Biochemist: The target is bacteriophage lambda head decoration protein D.

Target sequence: MRRQKITVTTAADGSATVYSPRLSGKIHSIHYVKGDYVDGVDFAITAEATGENLWTEANVNASAVRYPRVPTHSPAGAAALYAAGGTGVLASPGLANDRVKIVLAQGGASKTGTFHVLVD

Starting minibinder sequence: SVEEAIENLEDMIKDIEKAEKEASGTRALQAKIFLGIVRPKLKQVKETGKVDEEAVDRAWDLVEDFLS

Folding the sequences together gives this model.
């Protein structure tokens, strides 16, 4: 498992857009360290090439950890379930020579926070 | 120009607001976040009469990518 640190410093208007280096593997978790952002920061974290959502949340007031998981499907596109009518089978989102894209808003002027992306 | 920047930012906001209205779940929330990027830029341009053209161009590329 690798940890990719991504430091995000906002512009004067409280926004930022940053990209990780290229990564390959399964996303285990994303750890947000608030740093000196103001309360109410918003962010959308996606895979750059595939557009897949990894973590989108508004009005974040504290450091947090999320374990992104996505649905799985049959080859015909039906939801994969453990049993008929039951719980969906989930998987970790994948990166294949892809970047984590972080779009952040309302973080306060010239403030800094950190994301740690754990990749298997 | 300032006038062109205001028109571009207003057009971005209209397009994002349409996307928010038509979307649900995560995509609607992403649209709200992009509004939180673009609306402050428009306010700043209107209040100061100053334009950071590179910042507006970057916002346009970001919004176009989101909407595509």
């Amino acid at each position: 498992m690798r940890r990719q640190k991504i430091t995000v410093t906002t512009a004067a208007d409280g926004s930022a857009t940053v990209y990780s280096p290229r990564l390959s593997g399964k996303i285990h978790s994303i750890h947000y360290v608030k740093g000196d952002y103001v309360d109410g920061v918003d962010f959308a974290i996606t895979a750059e090439a595939t557009g897949e959502n990894l973590w989108t949340e508004a009005n974040v007031n504290a450091s947090a950890v999320r374990y992104p998981r996505v649905p799985t499907h049959s080859p015909a596109g039906a939801a994969a379930l453990y049993a008929a009518g039951g719980t969906g089978v989930l998987a970790s989102p994948g990166l294949a020579n892809d970047r984590v894209k972080i779009v952040l808003a309302q973080g306060g002027a010239s403030k800094t926070g950190t994301f740690h992306v754990l990749v298997d | 120009s300032v006038e062109e920047a205001i028109e571009n930012l207003e057009d971005m906001i209209k397009d994002i607001e349409k996307a928010e209205k038509e979307a649900s779940g995560t995509r609607a929330l992403q649209a709200k976040i992009f509004l939180g990027i673009v609306r402050p830029k428009l306010k700043q341009v209107k209040e100061t009469g100053k334009v950071d053209e590179e910042a507006v161009d970057r916002a346009w590329d970001l919004v176009e990518d989101f909407l595509s």

Structural biologist: All the structures and binding effects we discuss are predictions, not measurements.

Biochemist: The first trial substitutes I to N at position 33 of the binder. What happens?

Structural biologist: It gives a large predicted loss. I33, on the binder's second helix, lies against target strand residues D42 and F43, whereas the variant cannot be placed reliably on the target. Asparagine probably gives up nonpolar contact and brings an amide that is costly to bury. The starting design remains the parent, meaning the best design so far, on which the next substitution is made.

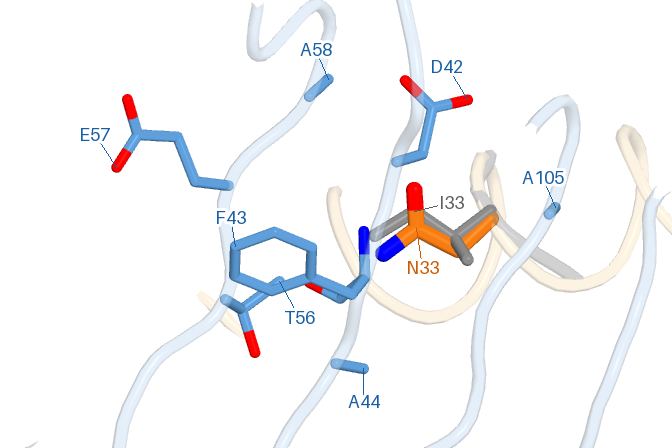
I to N at position 33, overlaid on the parent's pose near target D42 and F43, with the old side chain gray, the new one orange and target residues blue. Only one of the repeated predictions is pictured each time, with dashes for its possible hydrogen bonds; only those that persist from model to model count as bonds in the text.

Biochemist: What about L to P at position 29, one turn earlier on that helix?

Structural biologist: That is predicted to bind far worse. Binder L29 rests on target T56 and E57, and with proline no dependable complex emerges. Proline lacks both leucine's reach and the backbone NH needed for helical hydrogen bonding, so lost contact and a distorted helix could each contribute.

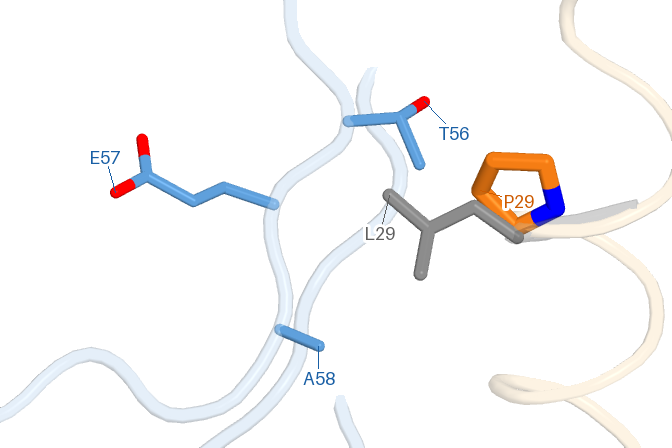
L to P at position 29, overlaid on the parent's pose beside target T56, E57 and A58.

Biochemist: And P to K at position 40?

Structural biologist: This is a predicted gain, and the variant becomes the parent. Binder P40, also in the second helix, only grazes D13 in a target loop. Lysine lies against D13 and donates a hydrogen bond to its backbone, although binder I33 loses contact with target F43. The benefit may come from the new contacts, from relieving the helix of a proline, or both.

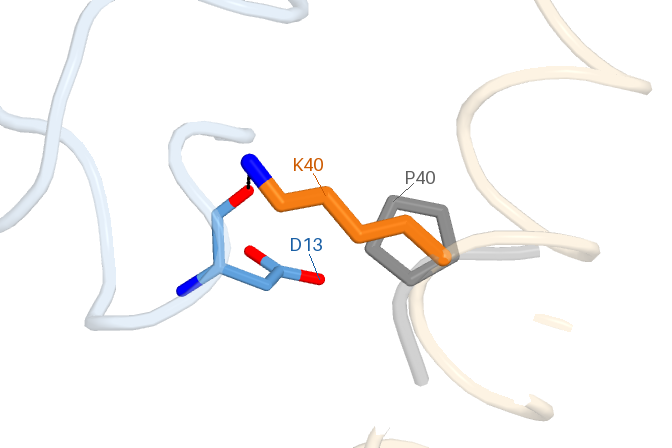
P to K at position 40, with target D13.

Biochemist: How does T to Q at position 26 fare?

Structural biologist: It ranks lower than the parent. Binder T26 sits early in the second helix, touching target N53 and T56, and glutamine leaves the binding arrangement uncertain. Both side chains are polar, so my inference is that compact threonine fits here better than a longer, more flexible chain.

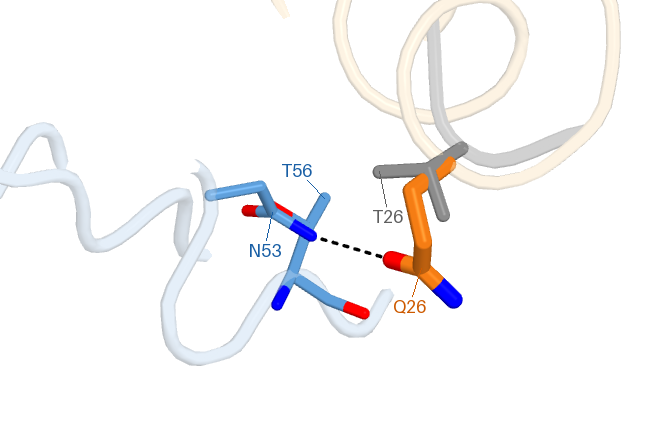
T to Q at position 26, beside target N53 and T56.

Biochemist: On the binder's third helix, what does D to Y at position 65 do?

Structural biologist: It is predicted to be strongly deleterious. Binder D65 forms a salt bridge with K101 on a target strand, and the tyrosine variant has no trustworthy placement. The substitution removes the negative charge that complements the lysine and adds a bulky ring, and either could be responsible.

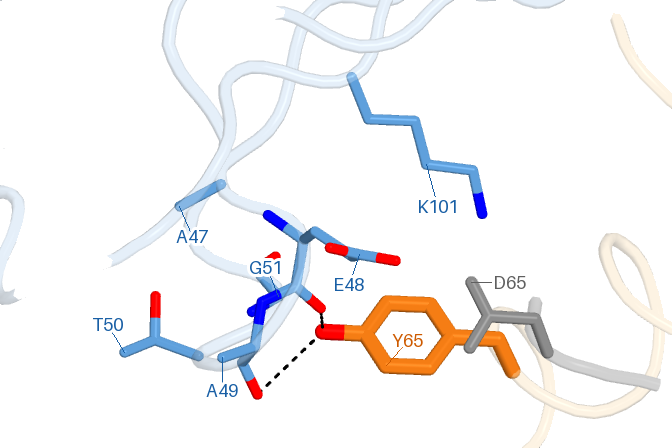
D to Y at position 65, with target K101 and the stretch from A47 to G51.

Biochemist: And L to K at position 62, on the same helix?

Structural biologist: That ranks far lower. In the parent, binder L62 meets target V103, a pairing of two hydrophobic side chains. With lysine, the prediction does not settle on a credible complex. A charged group is probably hard to accommodate against valine, which offers nothing to replace the water it would shed.

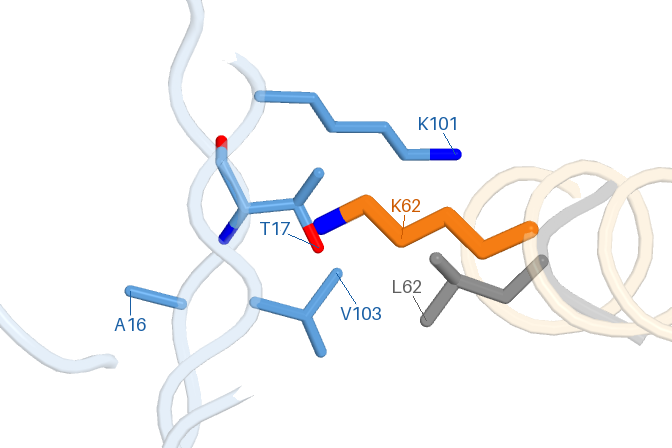
L to K at position 62, overlaid on the parent's pose near target T17, K101 and V103.

Biochemist: What comes of Q to A at position 30?

Structural biologist: A large predicted loss. From the second helix, binder Q30 hydrogen bonds to target N53 and T56 and also presses against T56. Alanine's methyl group cannot make those bonds, and the variant's position on the target is unclear. Since alanine generally suits helices, lost interactions are a likelier cause than a damaged fold.

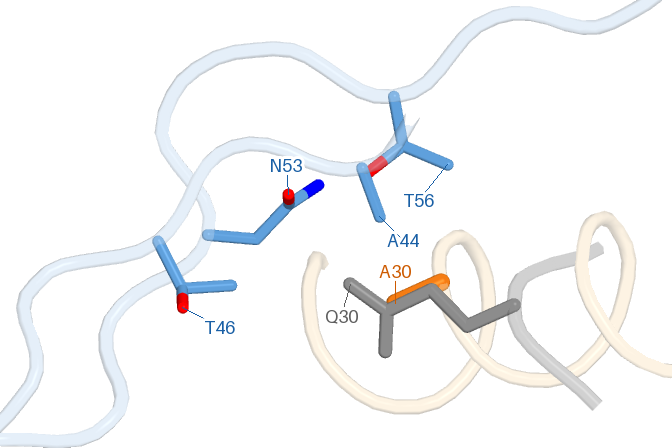
Q to A at position 30, with target A44, T46, N53 and T56.

Biochemist: What if the substitution is Q to H at position 30?

Structural biologist: It too is predicted to bind far worse, again without a reliable bound structure. Histidine can form hydrogen bonds, but its rigid ring presents donors and acceptors differently from glutamine's flexible amide. This suggests that engaging target N53 and T56 takes a particular reach and geometry as well as polarity.

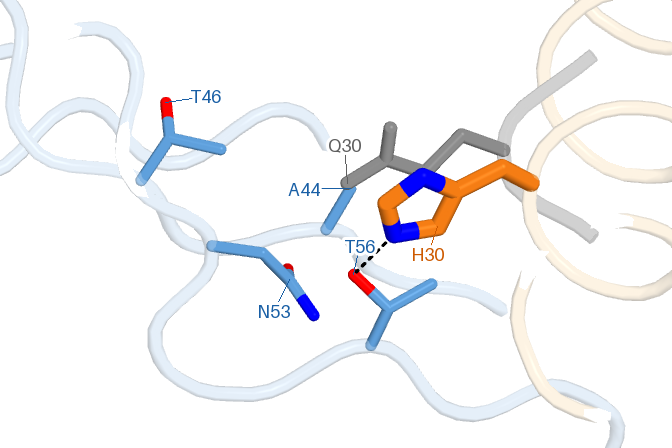
Q to H at position 30, with target A44, T46, N53 and T56.

Biochemist: Farther along the second helix, how does Q to M at position 44 do?

Structural biologist: It brings a large predicted gain and joins K40 in the new parent. Binder Q44 only skims target D13, while methionine settles against both A12 and D13 of that loop. Its flexible, nonpolar chain plausibly covers the alanine methyl group better than an amide does. The gain comes even though binder K40 loses its hydrogen bond to the target backbone and binder T26 loses contact with target T56.

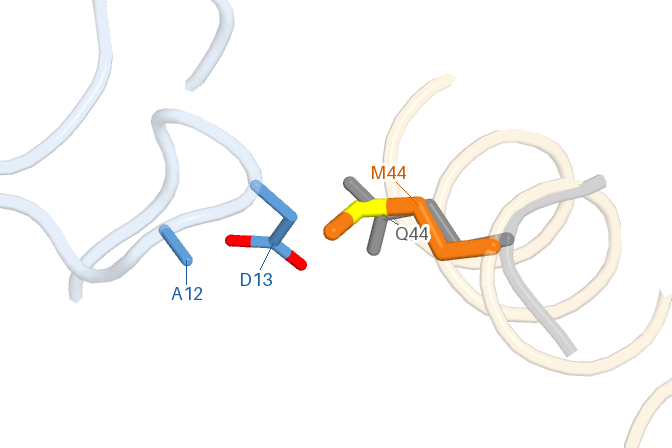
Q to M at position 44, beside target A12 and D13.

Biochemist: With that parent, what is the effect of I to K at position 33?

Structural biologist: The variant ranks far lower. Binder I33 still contacts target D42 in the parent, so a lysine might seem able to form a salt bridge, yet no convincing complex results. Taken with the asparagine trial, this suggests that the site favors a nonpolar shape, even beside an acidic residue.

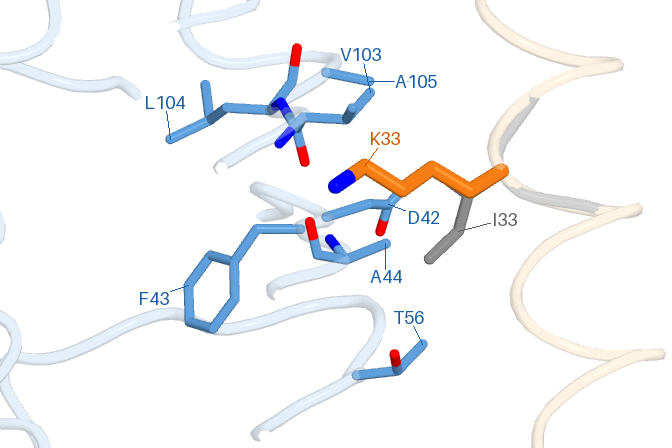
I to K at position 33, overlaid on the parent's pose near target D42, F43, A44 and V103.

Biochemist: And K to I at position 41?

Structural biologist: That is predicted to bind better, so I41 is carried forward. Binder K41, on the second helix, forms a salt bridge with target D13, and isoleucine simply rests against that residue. Meanwhile R58, on the binder's third helix, takes up a salt bridge with target D13, and binder F34 gains contact with target A44. The aspartate thus keeps a charged partner, and the benefit may reflect a better fit across the interface.

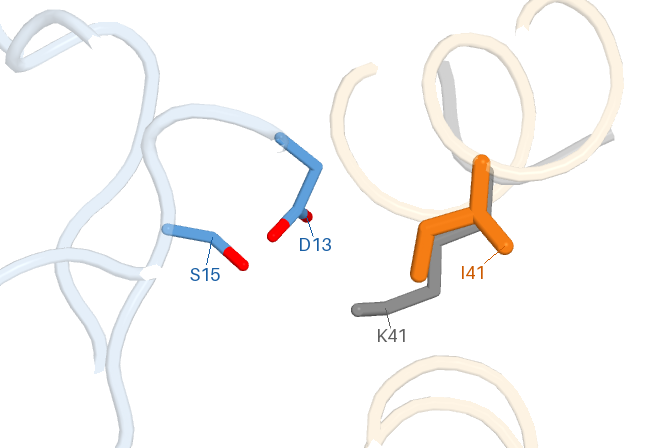
K to I at position 41, with target D13 and S15.

Biochemist: What happens with F to L at position 34?

Structural biologist: It is predicted to be deleterious. Binder F34 extends from the second helix to A44 and V103 on the target's strands, whereas leucine keeps no consistent contact with the target. Leucine is hydrophobic too, so the ring's size and shape are probably what allow it to reach this patch of small side chains.

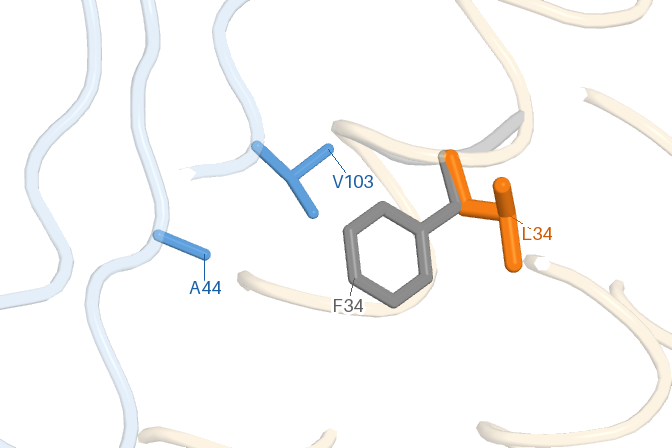
F to L at position 34, with target A44 and V103.

Biochemist: How about K to N at position 40?

Structural biologist: The substitution is predicted to be neutral, and the parent keeps K40. Lysine lies along target D13, while asparagine makes only glancing contact. Apparently neither the positive charge nor that closer contact is essential here.

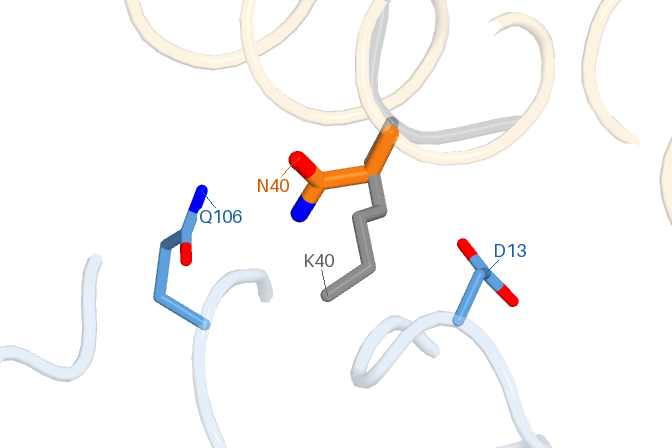
K to N at position 40, with target D13 and Q106.

Biochemist: And K to A at position 40?

Structural biologist: That gives a predicted loss. Alanine hardly reaches target D13, although binder R58 gains a hydrogen bond to target S15. Asparagine gives up much the same contact without penalty, so the contacts do not explain the difference. A preference for a polar side chain would fit the results for proline, lysine, asparagine and alanine, but that is tentative.

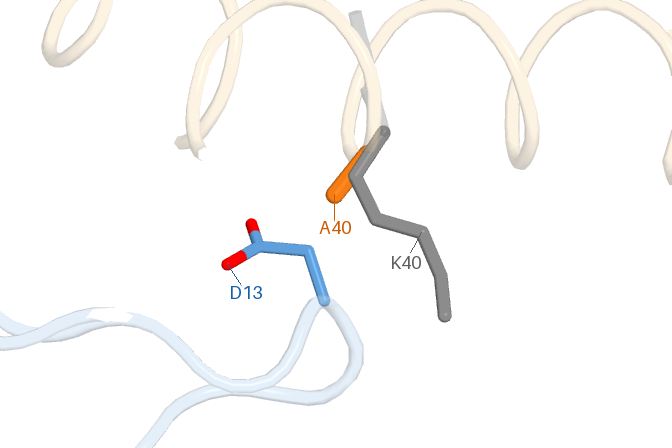
K to A at position 40, with target D13.

Biochemist: What does I to M at position 41 do?

Structural biologist: It is predicted to bind far worse. Binder I41 sits against target D13, but with methionine the docking becomes doubtful. Hydrophobicity alone seems insufficient. Isoleucine ranks above both lysine and methionine, which are long and flexible, so its compact, branched shape may be what suits this spot.

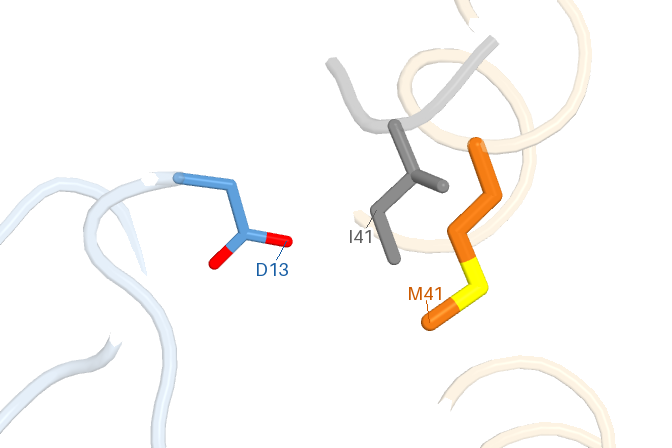
I to M at position 41, with target D13.

Biochemist: In the middle of the second helix, what about I to H at position 37?

Structural biologist: The predicted loss is large. Binder I37 spans target strand residues S15 and A105, and the histidine variant yields no well-defined complex. A wider, more polar ring probably fits poorly where isoleucine sits close to these small residues.

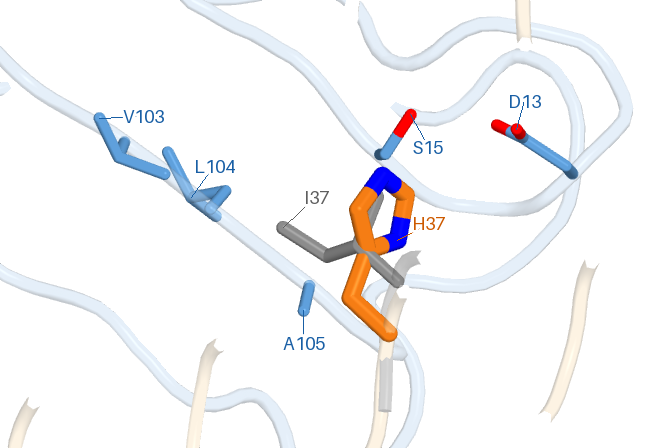
I to H at position 37, near target S15, V103 and A105.

Biochemist: How does Q to T at position 30 compare with the parent?

Structural biologist: It ranks lower. Threonine loses glutamine's hydrogen bonds to target N53 and T56 and only brushes T56, while binder F34 loses contact with target A44. Threonine is likely too short to bridge the gap, which agrees with the need for reach and geometry suggested by alanine and histidine.

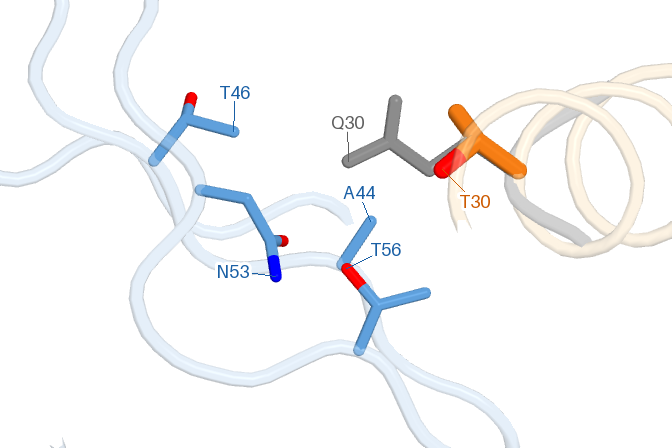
Q to T at position 30, with target A44, T46, N53 and T56.

Biochemist: And M to K at position 44?

Structural biologist: That is predicted to be strongly deleterious. Binder M44 covers target A12 and D13, whereas lysine finds no lasting contact despite the nearby negative charge. Binder I41 also loses contact with target D13, and the return of binder K40's hydrogen bond to that residue's backbone does not compensate. Glutamine and lysine are both long, so methionine's advantage probably lies in being nonpolar.

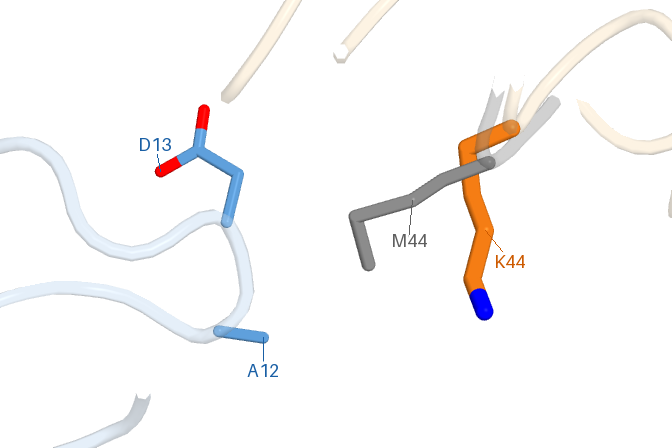
M to K at position 44, beside target A12 and D13.

Biochemist: What is the result of I to T at position 37?

Structural biologist: The variant is predicted to bind worse, and the parent stands. Threonine keeps the contact with target S15 but loses A105, even as binder R58 gains a hydrogen bond to target S15 and a contact with target A16. Threonine is branched like isoleucine but smaller and more polar, so it may preserve part of a fit that histidine disrupts.

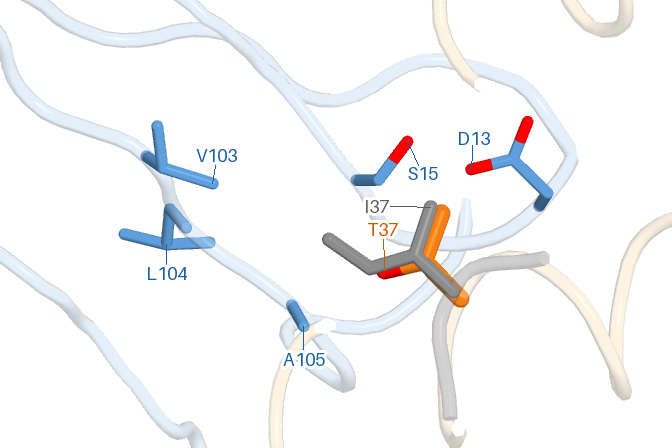
I to T at position 37, near target S15, V103 and A105.

Biochemist: Which design ranks highest overall?

Structural biologist: The one combining P to K at position 40, K to I at position 41 and Q to M at position 44. It is predicted to bind far better than the start, and its interface is modelled with confidence.

Its sequence is: SVEEAIENLEDMIKDIEKAEKEASGTRALQAKIFLGIVRKILKMVKETGKVDEEAVDRAWDLVEDFLS

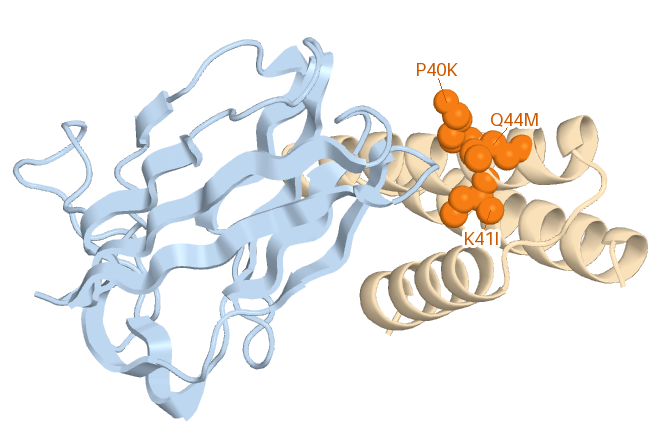
The whole final complex, with the target pale blue, the binder pale orange and the side chains that differ from the start as orange spheres.

Biochemist: So what does this target want from a binder?

Structural biologist: The predictions favor a helix that lays nonpolar side chains across the target's strands. Binder I33 meets target D42, the ring of binder F34 reaches target A44 and V103, and binder I37 spans target S15 and A105. From the neighboring helix, binder L62 adds hydrophobic contact with target V103, and acidic binder D65 pairs with target K101.

At one end of the main helix, they favor glutamine at binder position 30, hydrogen bonding to target N53 and T56, with the binder's compact T26 and nonpolar L29 alongside. At the other, they favor covering the target's A12 and D13 loop with branched isoleucine at binder position 41 and methionine at 44, while binder R58 supplies the salt bridge. Binder position 40 accepts lysine or asparagine.

They disfavor proline in this helix, polar or charged replacements at the nonpolar positions, shorter side chains at binder positions 30, 34 and 37, and tyrosine in place of the acid at 65. A nearby target aspartate is not enough reason to choose lysine: at binder positions 33, 41 and 44, a nonpolar side chain of suitable shape ranks higher.